# Exploring a nanobody interface with a DNA ligase BRCT domain

The target is the BRCT domain of DNA ligase from *Sorangium cellulosum*.

Target sequence: EAEGPLAGLTFCFTGAGARPRGELTHLVESSGGRVLNSVTKELNYLVIADVASTSSKAVKARKYGTKLITEDDLDKLIAERRGG

Starting nanobody, numbered sequentially rather than by an antibody scheme: QVQLQESGGGLVQAGGSLRLSCAASGSISSFQLPGWYRQAPGKEREFVAGINKYGSTKYADSVKGRFTISRDNAKNTVYLQMNSLKPEDTAVYYCAVLARDLSFRRSGVRVYEMYWGQGTQVTVSS

All structures and binding effects described here are computed predictions, not measurements.

## CDR3 and the target's last helix

What happens if the binder's CDR3 takes F104S and V109I? Phe104 only grazes target Tyr45 and Leu77, while Val109 rests against target Lys76 and Leu77. Predicted binding is reduced, so the starting design remains the incumbent, the best so far and the basis for further mutations. Ser104 has no lasting contact, and Ile109 additionally reaches target Asp73 and Glu80. Touching more residues does not guarantee a better design.

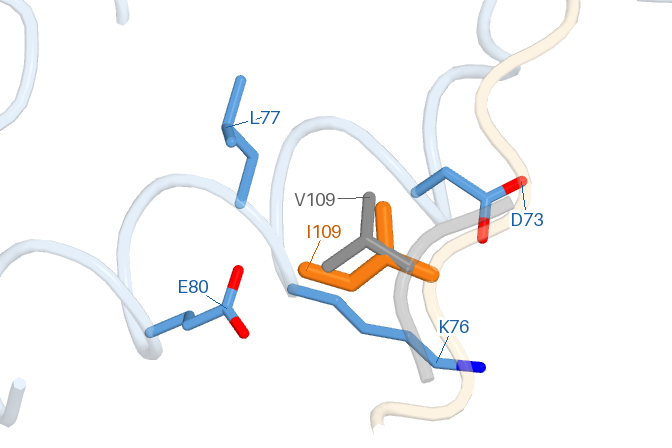
V109I beside target Asp73, Lys76, Leu77 and Glu80, with the old side chain gray, the new one orange and target residues blue. Dashes in these pictures mark polar contacts in a single prediction; the text follows the consensus of the predictions, so the two can differ.

How does the loop respond to R110Y and Y112P? Arg110 holds target Asp73 through a salt bridge and a backbone hydrogen bond. Tyr112 touches target Val51 and pairs backbone to backbone with target Leu68. The design ranks far lower and cannot be placed reliably on the target. Proline lacks an amide hydrogen and restricts the backbone, so it may disrupt the pairing.

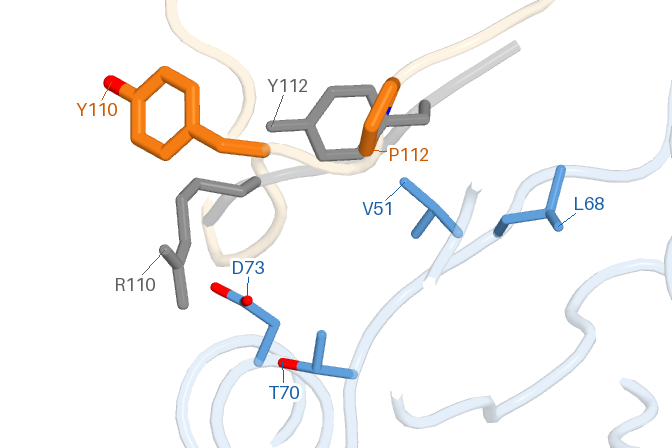
R110Y and Y112P laid onto the earlier pose, near target Val51, Leu68 and Asp73.

What about L98F with S107R? Leu98 lies against target Val51 and Arg62, and Ser107 against target Glu80. This pair scores below the incumbent. Phe98 adds target Leu68, but Arg107 finds no stable partner despite the nearby acid, and binder Leu33 loses target Ala52. The larger ring may be nudging CDR1 aside.

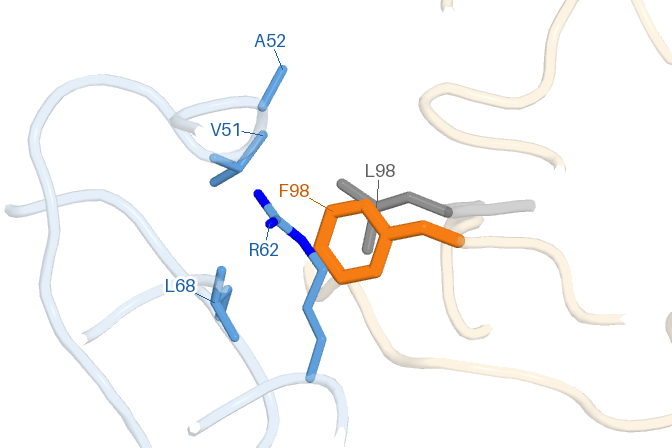
L98F among target Val51, Ala52, Arg62 and Leu68.

## CDR1, CDR3 and the target's Val51 loop

What do Q32H and L33W do in CDR1? Gln32 skims target Val51 and Ala52, and Leu33 sits against target Ala52 and Arg62. Predicted binding is improved, and both mutations enter the incumbent. His32 settles against Val51 and Ala52, while Trp33 covers target Ala52 and Thr54 and hydrogen bonds to the Ala52 backbone. The rings probably fit this loop more fully, though their contributions cannot be separated.

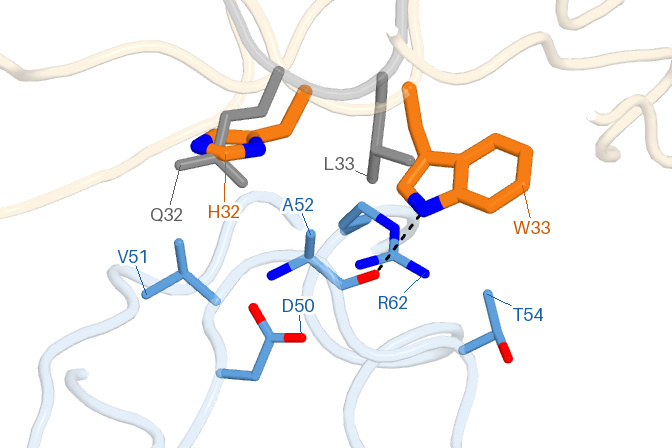
L33W and Q32H beside target Val51, Ala52, Thr54 and Arg62.

How do the hydrophobic exchanges L98I and V109F fare? Leu98 now touches target Val51, Arg62 and Leu68, and Val109 meets target Lys76 and Leu77. The design scores far below the incumbent, with no dependable model of the complex. Branching near the backbone at 98, or a bulky ring at 109, may be a poor fit even though both stay nonpolar.

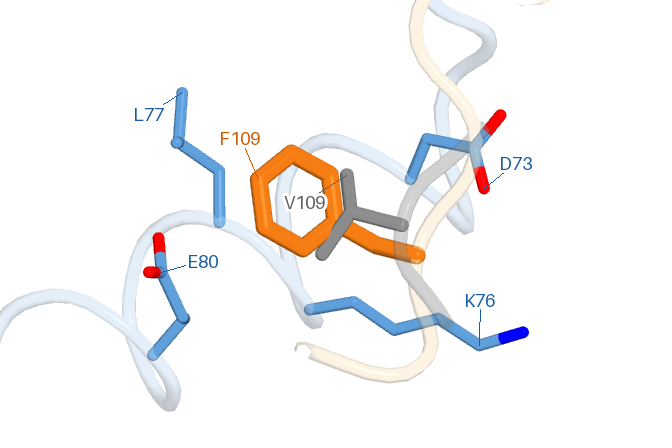
V109F with target Asp73, Lys76, Leu77 and Glu80.

What follows from W33F, R110N and E113L? Trp33 hydrogen bonds to target Ala52, while Arg110 and Glu113 form salt bridges with target Asp73 and Lys67, respectively. Predicted binding is greatly reduced. Each new residue still touches the old partner, and Asn110 keeps the backbone bond, but the tryptophan's hydrogen bond and both salt bridges disappear. Binder His32 also leaves Ala52. Any of these losses could contribute.

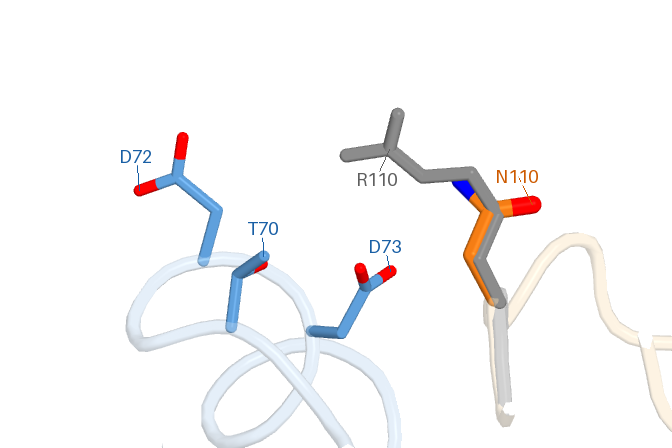
R110N near target Thr70, Asp72 and Asp73.

And if W33F comes with H32Q and R105A? His32 and Trp33 together cover target Val51, Ala52 and Thr54, whereas CDR3's Arg105 has no regular partner. This design ranks lower than the incumbent. Gln32 touches only Val51, Phe33 only target Arg62, and Ala105 stays out of contact. Letting go of Ala52 is a plausible cost.

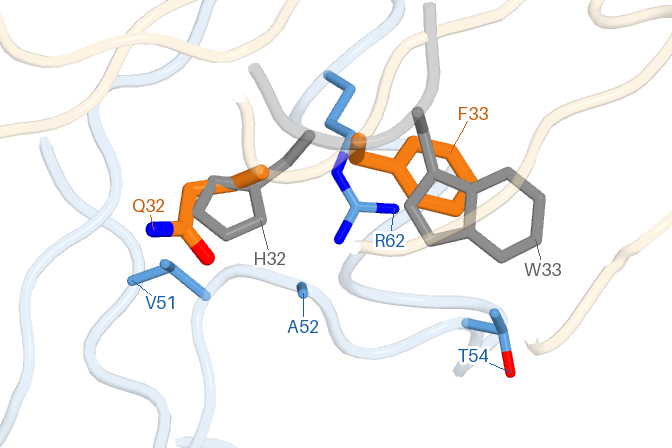
W33F and H32Q beside target Val51, Ala52, Thr54 and Arg62.

## Along the target's Lys67 strand and its flanks

What comes of L98V, R110P and Y112K? Leu98 contacts target Val51, Arg62 and Leu68, while the backbones of Arg110 and Tyr112 bond to target Asp73 and Leu68. The design ranks far lower, and its placement is too uncertain to read contacts from. Proline may remove the backbone bond at 110, although the other mutations also give up hydrophobic surface.

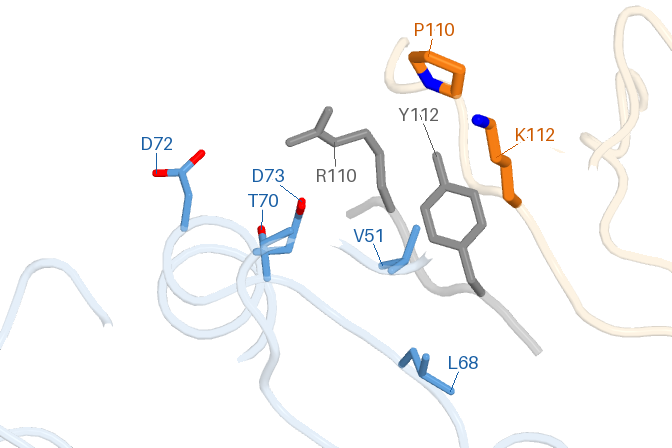
R110P and Y112K laid onto the earlier pose, near target Val51, Leu68 and Asp73.

Where do H32W, G108R and E113N lead? His32 rests on target Val51 and Ala52, Gly108 brushes target Asp73 and Lys76, and Glu113 pairs with target Lys67. Predicted binding is sharply reduced. Trp32 keeps the same partners, and both Arg108 and binder Ser107 gain hydrogen bonds to target Glu80, but Asn113 only skims Lys67 and its neighbours. Looser contact there, or the loss of glycine's flexibility, may outweigh the gains.

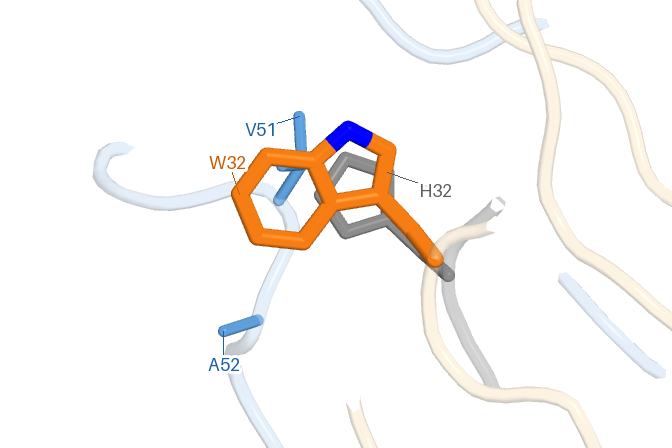
H32W against target Val51 and Ala52.

What is the effect of H32E, R110N and M114A? His32 touches target Val51 and Ala52. Arg110 pairs with target Asp73 but lies near the positive target Lys76, and Met114 leans on target Arg62. The design scores above the incumbent and replaces it, carrying all three mutations forward.

Glu32 retains Val51, Asn110 the backbone bond to Asp73, and Ala114 the contact with Arg62. Binder framework residue Tyr37 now meets target Val59 and hydrogen bonds to Arg62. Binder Trp33 gains Val51 but loses its hydrogen bond and target Thr54, and binder Glu44 loses its salt bridge to target Lys63. Alanine may make room for the framework, and asparagine may relieve charge repulsion, but neither effect is isolated.

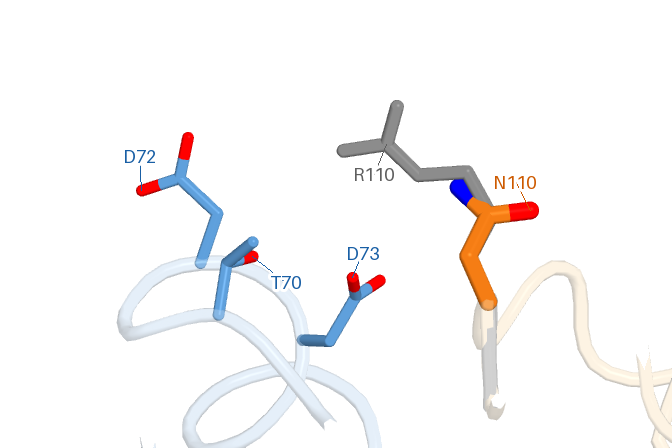
R110N beside target Thr70, Asp72 and Asp73.

How do D101Q and F104Y compare? In CDR3, Asp101 forms a salt bridge with target Lys67, and Phe104 lightly touches target Tyr45 and Leu77. Predicted binding is essentially unchanged, and the incumbent stays. Tyr104 grazes target Glu80, Gln101 has no lasting contact, and binder Glu113 also loses its salt bridge to Lys67. These charge pairs seem dispensable here, perhaps because water competes for them.

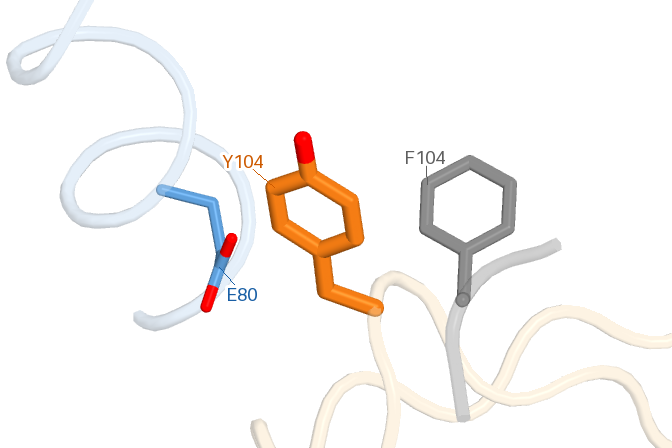
F104Y near target Glu80, with the old binder laid onto the new pose.

## Around target Arg62

What happens with W33L, L98F and D101N? Trp33 covers target Val51 and Ala52, Leu98 meets target Arg62 and Leu68, and Asp101 pairs with target Lys67. The combination ranks lower. Leu33 keeps only Ala52 and Phe98 only Arg62, both salt bridges to Lys67 vanish, and binder Tyr37 separates from Arg62. Since the previous design tolerates losing those bridges, disturbed packing is the likelier cause.

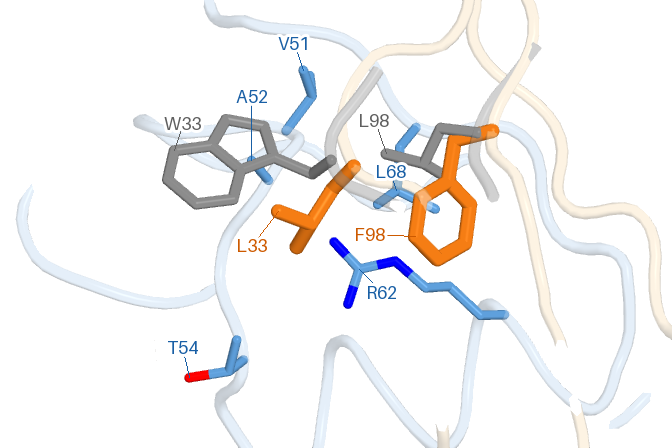
L98F and W33L among target Val51, Ala52, Arg62 and Leu68.

What if W33F accompanies A114M, which restores methionine? Trp33 lies on target Val51 and Ala52, and Ala114 on target Arg62. The result scores far below the incumbent. Phe33 moves to target Thr54 and Arg62. Met114 still touches Arg62, but binder Tyr37 loses both that residue and target Val59. Either new side chain could be crowding out the tyrosine.

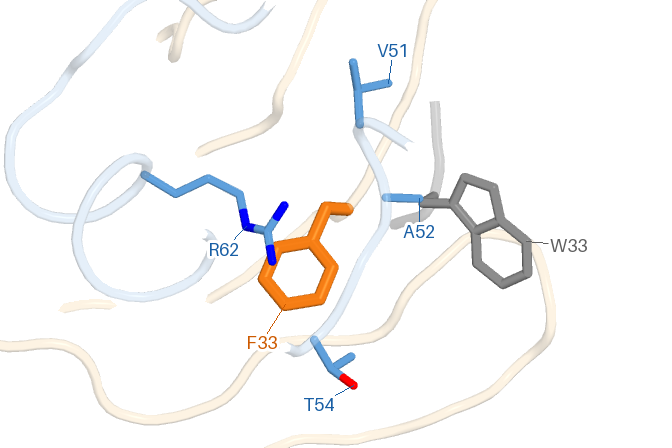
W33F with target Val51, Ala52, Thr54 and Arg62.

How does L98F behave alongside S107G? Leu98 touches target Arg62 and Leu68, and Ser107 touches target Glu80. Predicted binding is greatly reduced. Phe98 loses Leu68, Gly107 only brushes the target helix, and binder Tyr37 no longer rests against Arg62. Each design with Phe98 loses ground, suggesting a poor fit, although it never appears alone.

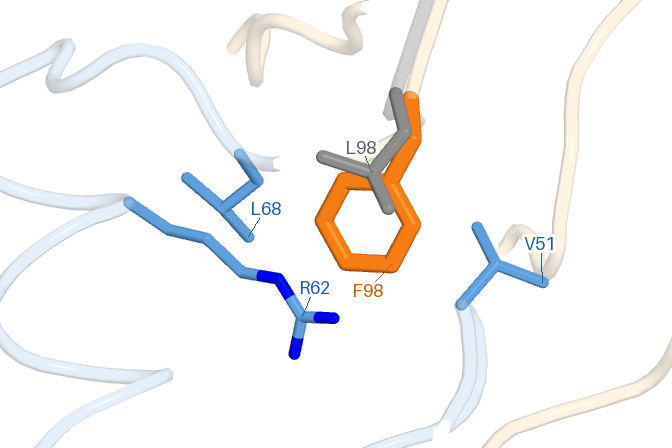
L98F beside target Val51, Arg62 and Leu68.

## CDR3 from target Arg62 to Glu80

What do N110D and A114L bring? Asn110 bonds through its backbone to target Asp73, and Ala114 adjoins target Arg62. This design ranks far lower, and the binder shifts position. Asp110 keeps the bond but sets a negative charge beside Asp73. Leu114 moves to target Ala58 as binder Tyr115 meets Arg62, and binder Tyr37 loses target Val59 and its bond to Arg62. Repulsion and crowding may both contribute.

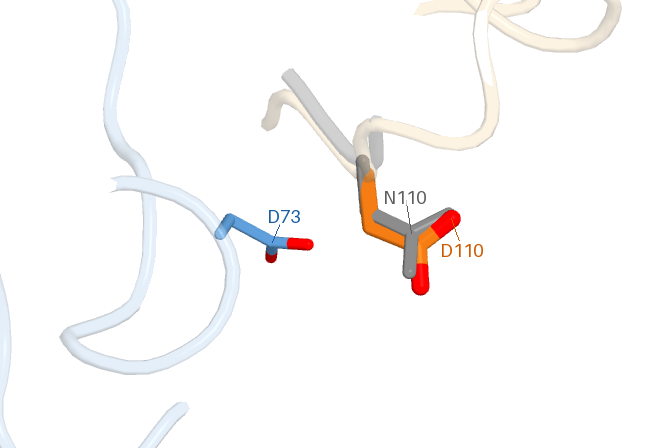
N110D next to target Asp73.

How do N110L and A114Q fare at those same sites, facing target Asp73 and Arg62? Predicted binding is reduced. Leu110 preserves the backbone bond and rests against Asp73. Gln114 touches Arg62, but binder Tyr37 and Leu98 stop packing there, and binder Trp33 loses target Val51. The longer side chain at 114 may be displacing its neighbours.

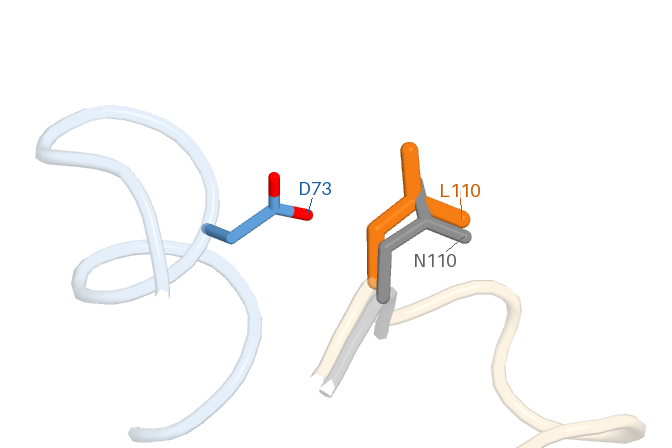
N110L next to target Asp73.

What results from L98R and G108S? Leu98 sits against target Arg62 and Leu68, while Gly108 only just reaches target Asp73 and Lys76. The design scores far below the incumbent and yields no trustworthy binding geometry. A positive charge in a packed site beside Arg62 is a likely problem, though replacing glycine could also matter.

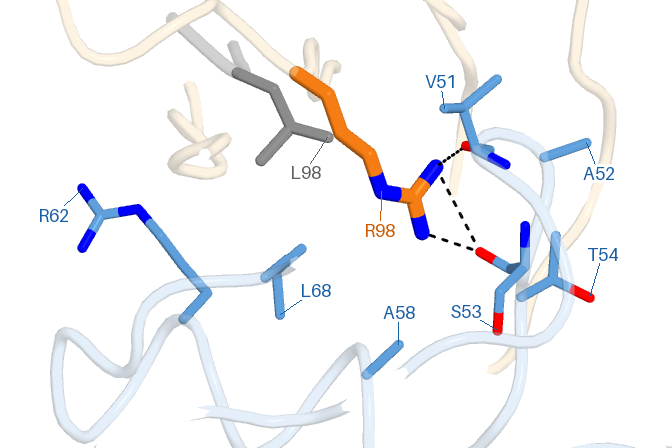
L98R among target Val51, Ala58, Arg62 and Leu68.

What about S107N with N110Y? Ser107 contacts target Glu80, and Asn110 makes its backbone bond to target Asp73. The design ranks about level with the incumbent, which is kept. Both contacts persist, as seems reasonable at 110 for a bond that does not use the side chain. This tolerance also points toward Pro112 as the trouble in the earlier Tyr110 design.

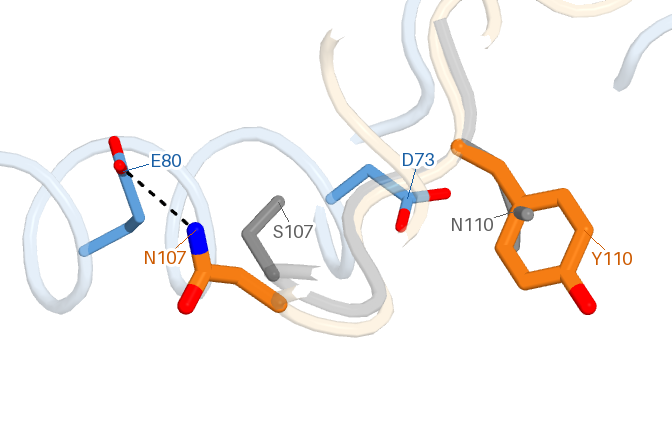
N110Y and S107N beside target Asp73 and Glu80.

Where do D101S and A114I leave the binder? Asp101 pairs with target Lys67, and Ala114 touches target Arg62. Predicted binding is strongly reduced. Ser101 loses contact, while Ile114 stays on Arg62. Binder Glu44 regains target Lys63, but binder Trp33 loses target Val51, and binder Tyr37 loses target Val59 and its bond to Arg62. Bulk at 114 again appears to interfere with the framework.

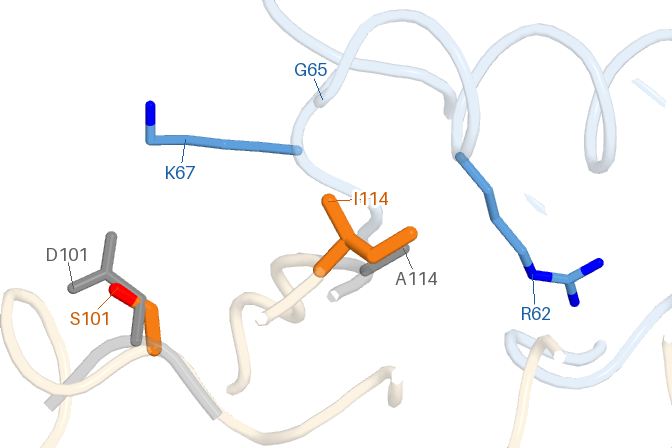
A114I and D101S near target Arg62, Gly65 and Lys67.

## The whole interface

The best design carries Q32E, L33W, R110N and M114A relative to the start. It ranks far higher than the starting design, and its interface is predicted with confidence.

Final sequence: QVQLQESGGGLVQAGGSLRLSCAASGSISSFEWPGWYRQAPGKEREFVAGINKYGSTKYADSVKGRFTISRDNAKNTVYLQMNSLKPEDTAVYYCAVLARDLSFRRSGVNVYEAYWGQGTQVTVSS

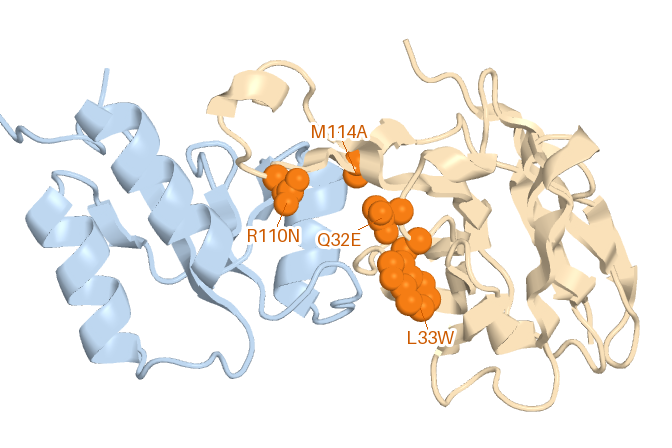
The final complex, with the target pale blue, the binder pale orange and side chains that differ from the start as orange spheres.

What does this target want from a binder? The predictions favor close packing around target Arg62, supplied by binder Tyr37, Leu98, Ala114 and Trp116. Every design that enlarges Ala114 disturbs Tyr37 and ranks lower, and every design that replaces Leu98 also falls behind. At target Val51 and Ala52, they favor tryptophan at binder position 33 over phenylalanine or leucine. These preferences are inferred from mutations made in combination.

Along CDR3, the predictions favor backbone bonds from binder 110 to target Asp73 and from binder Tyr112 to target Leu68, with compact valines at 109 and 111. Position 110 accepts neutral side chains as different as asparagine and tyrosine, and the salt bridges to target Lys67 appear less important than packing. The models argue against proline at 110 or 112, an acid facing Asp73, a positive charge at 98 and extra bulk at 114.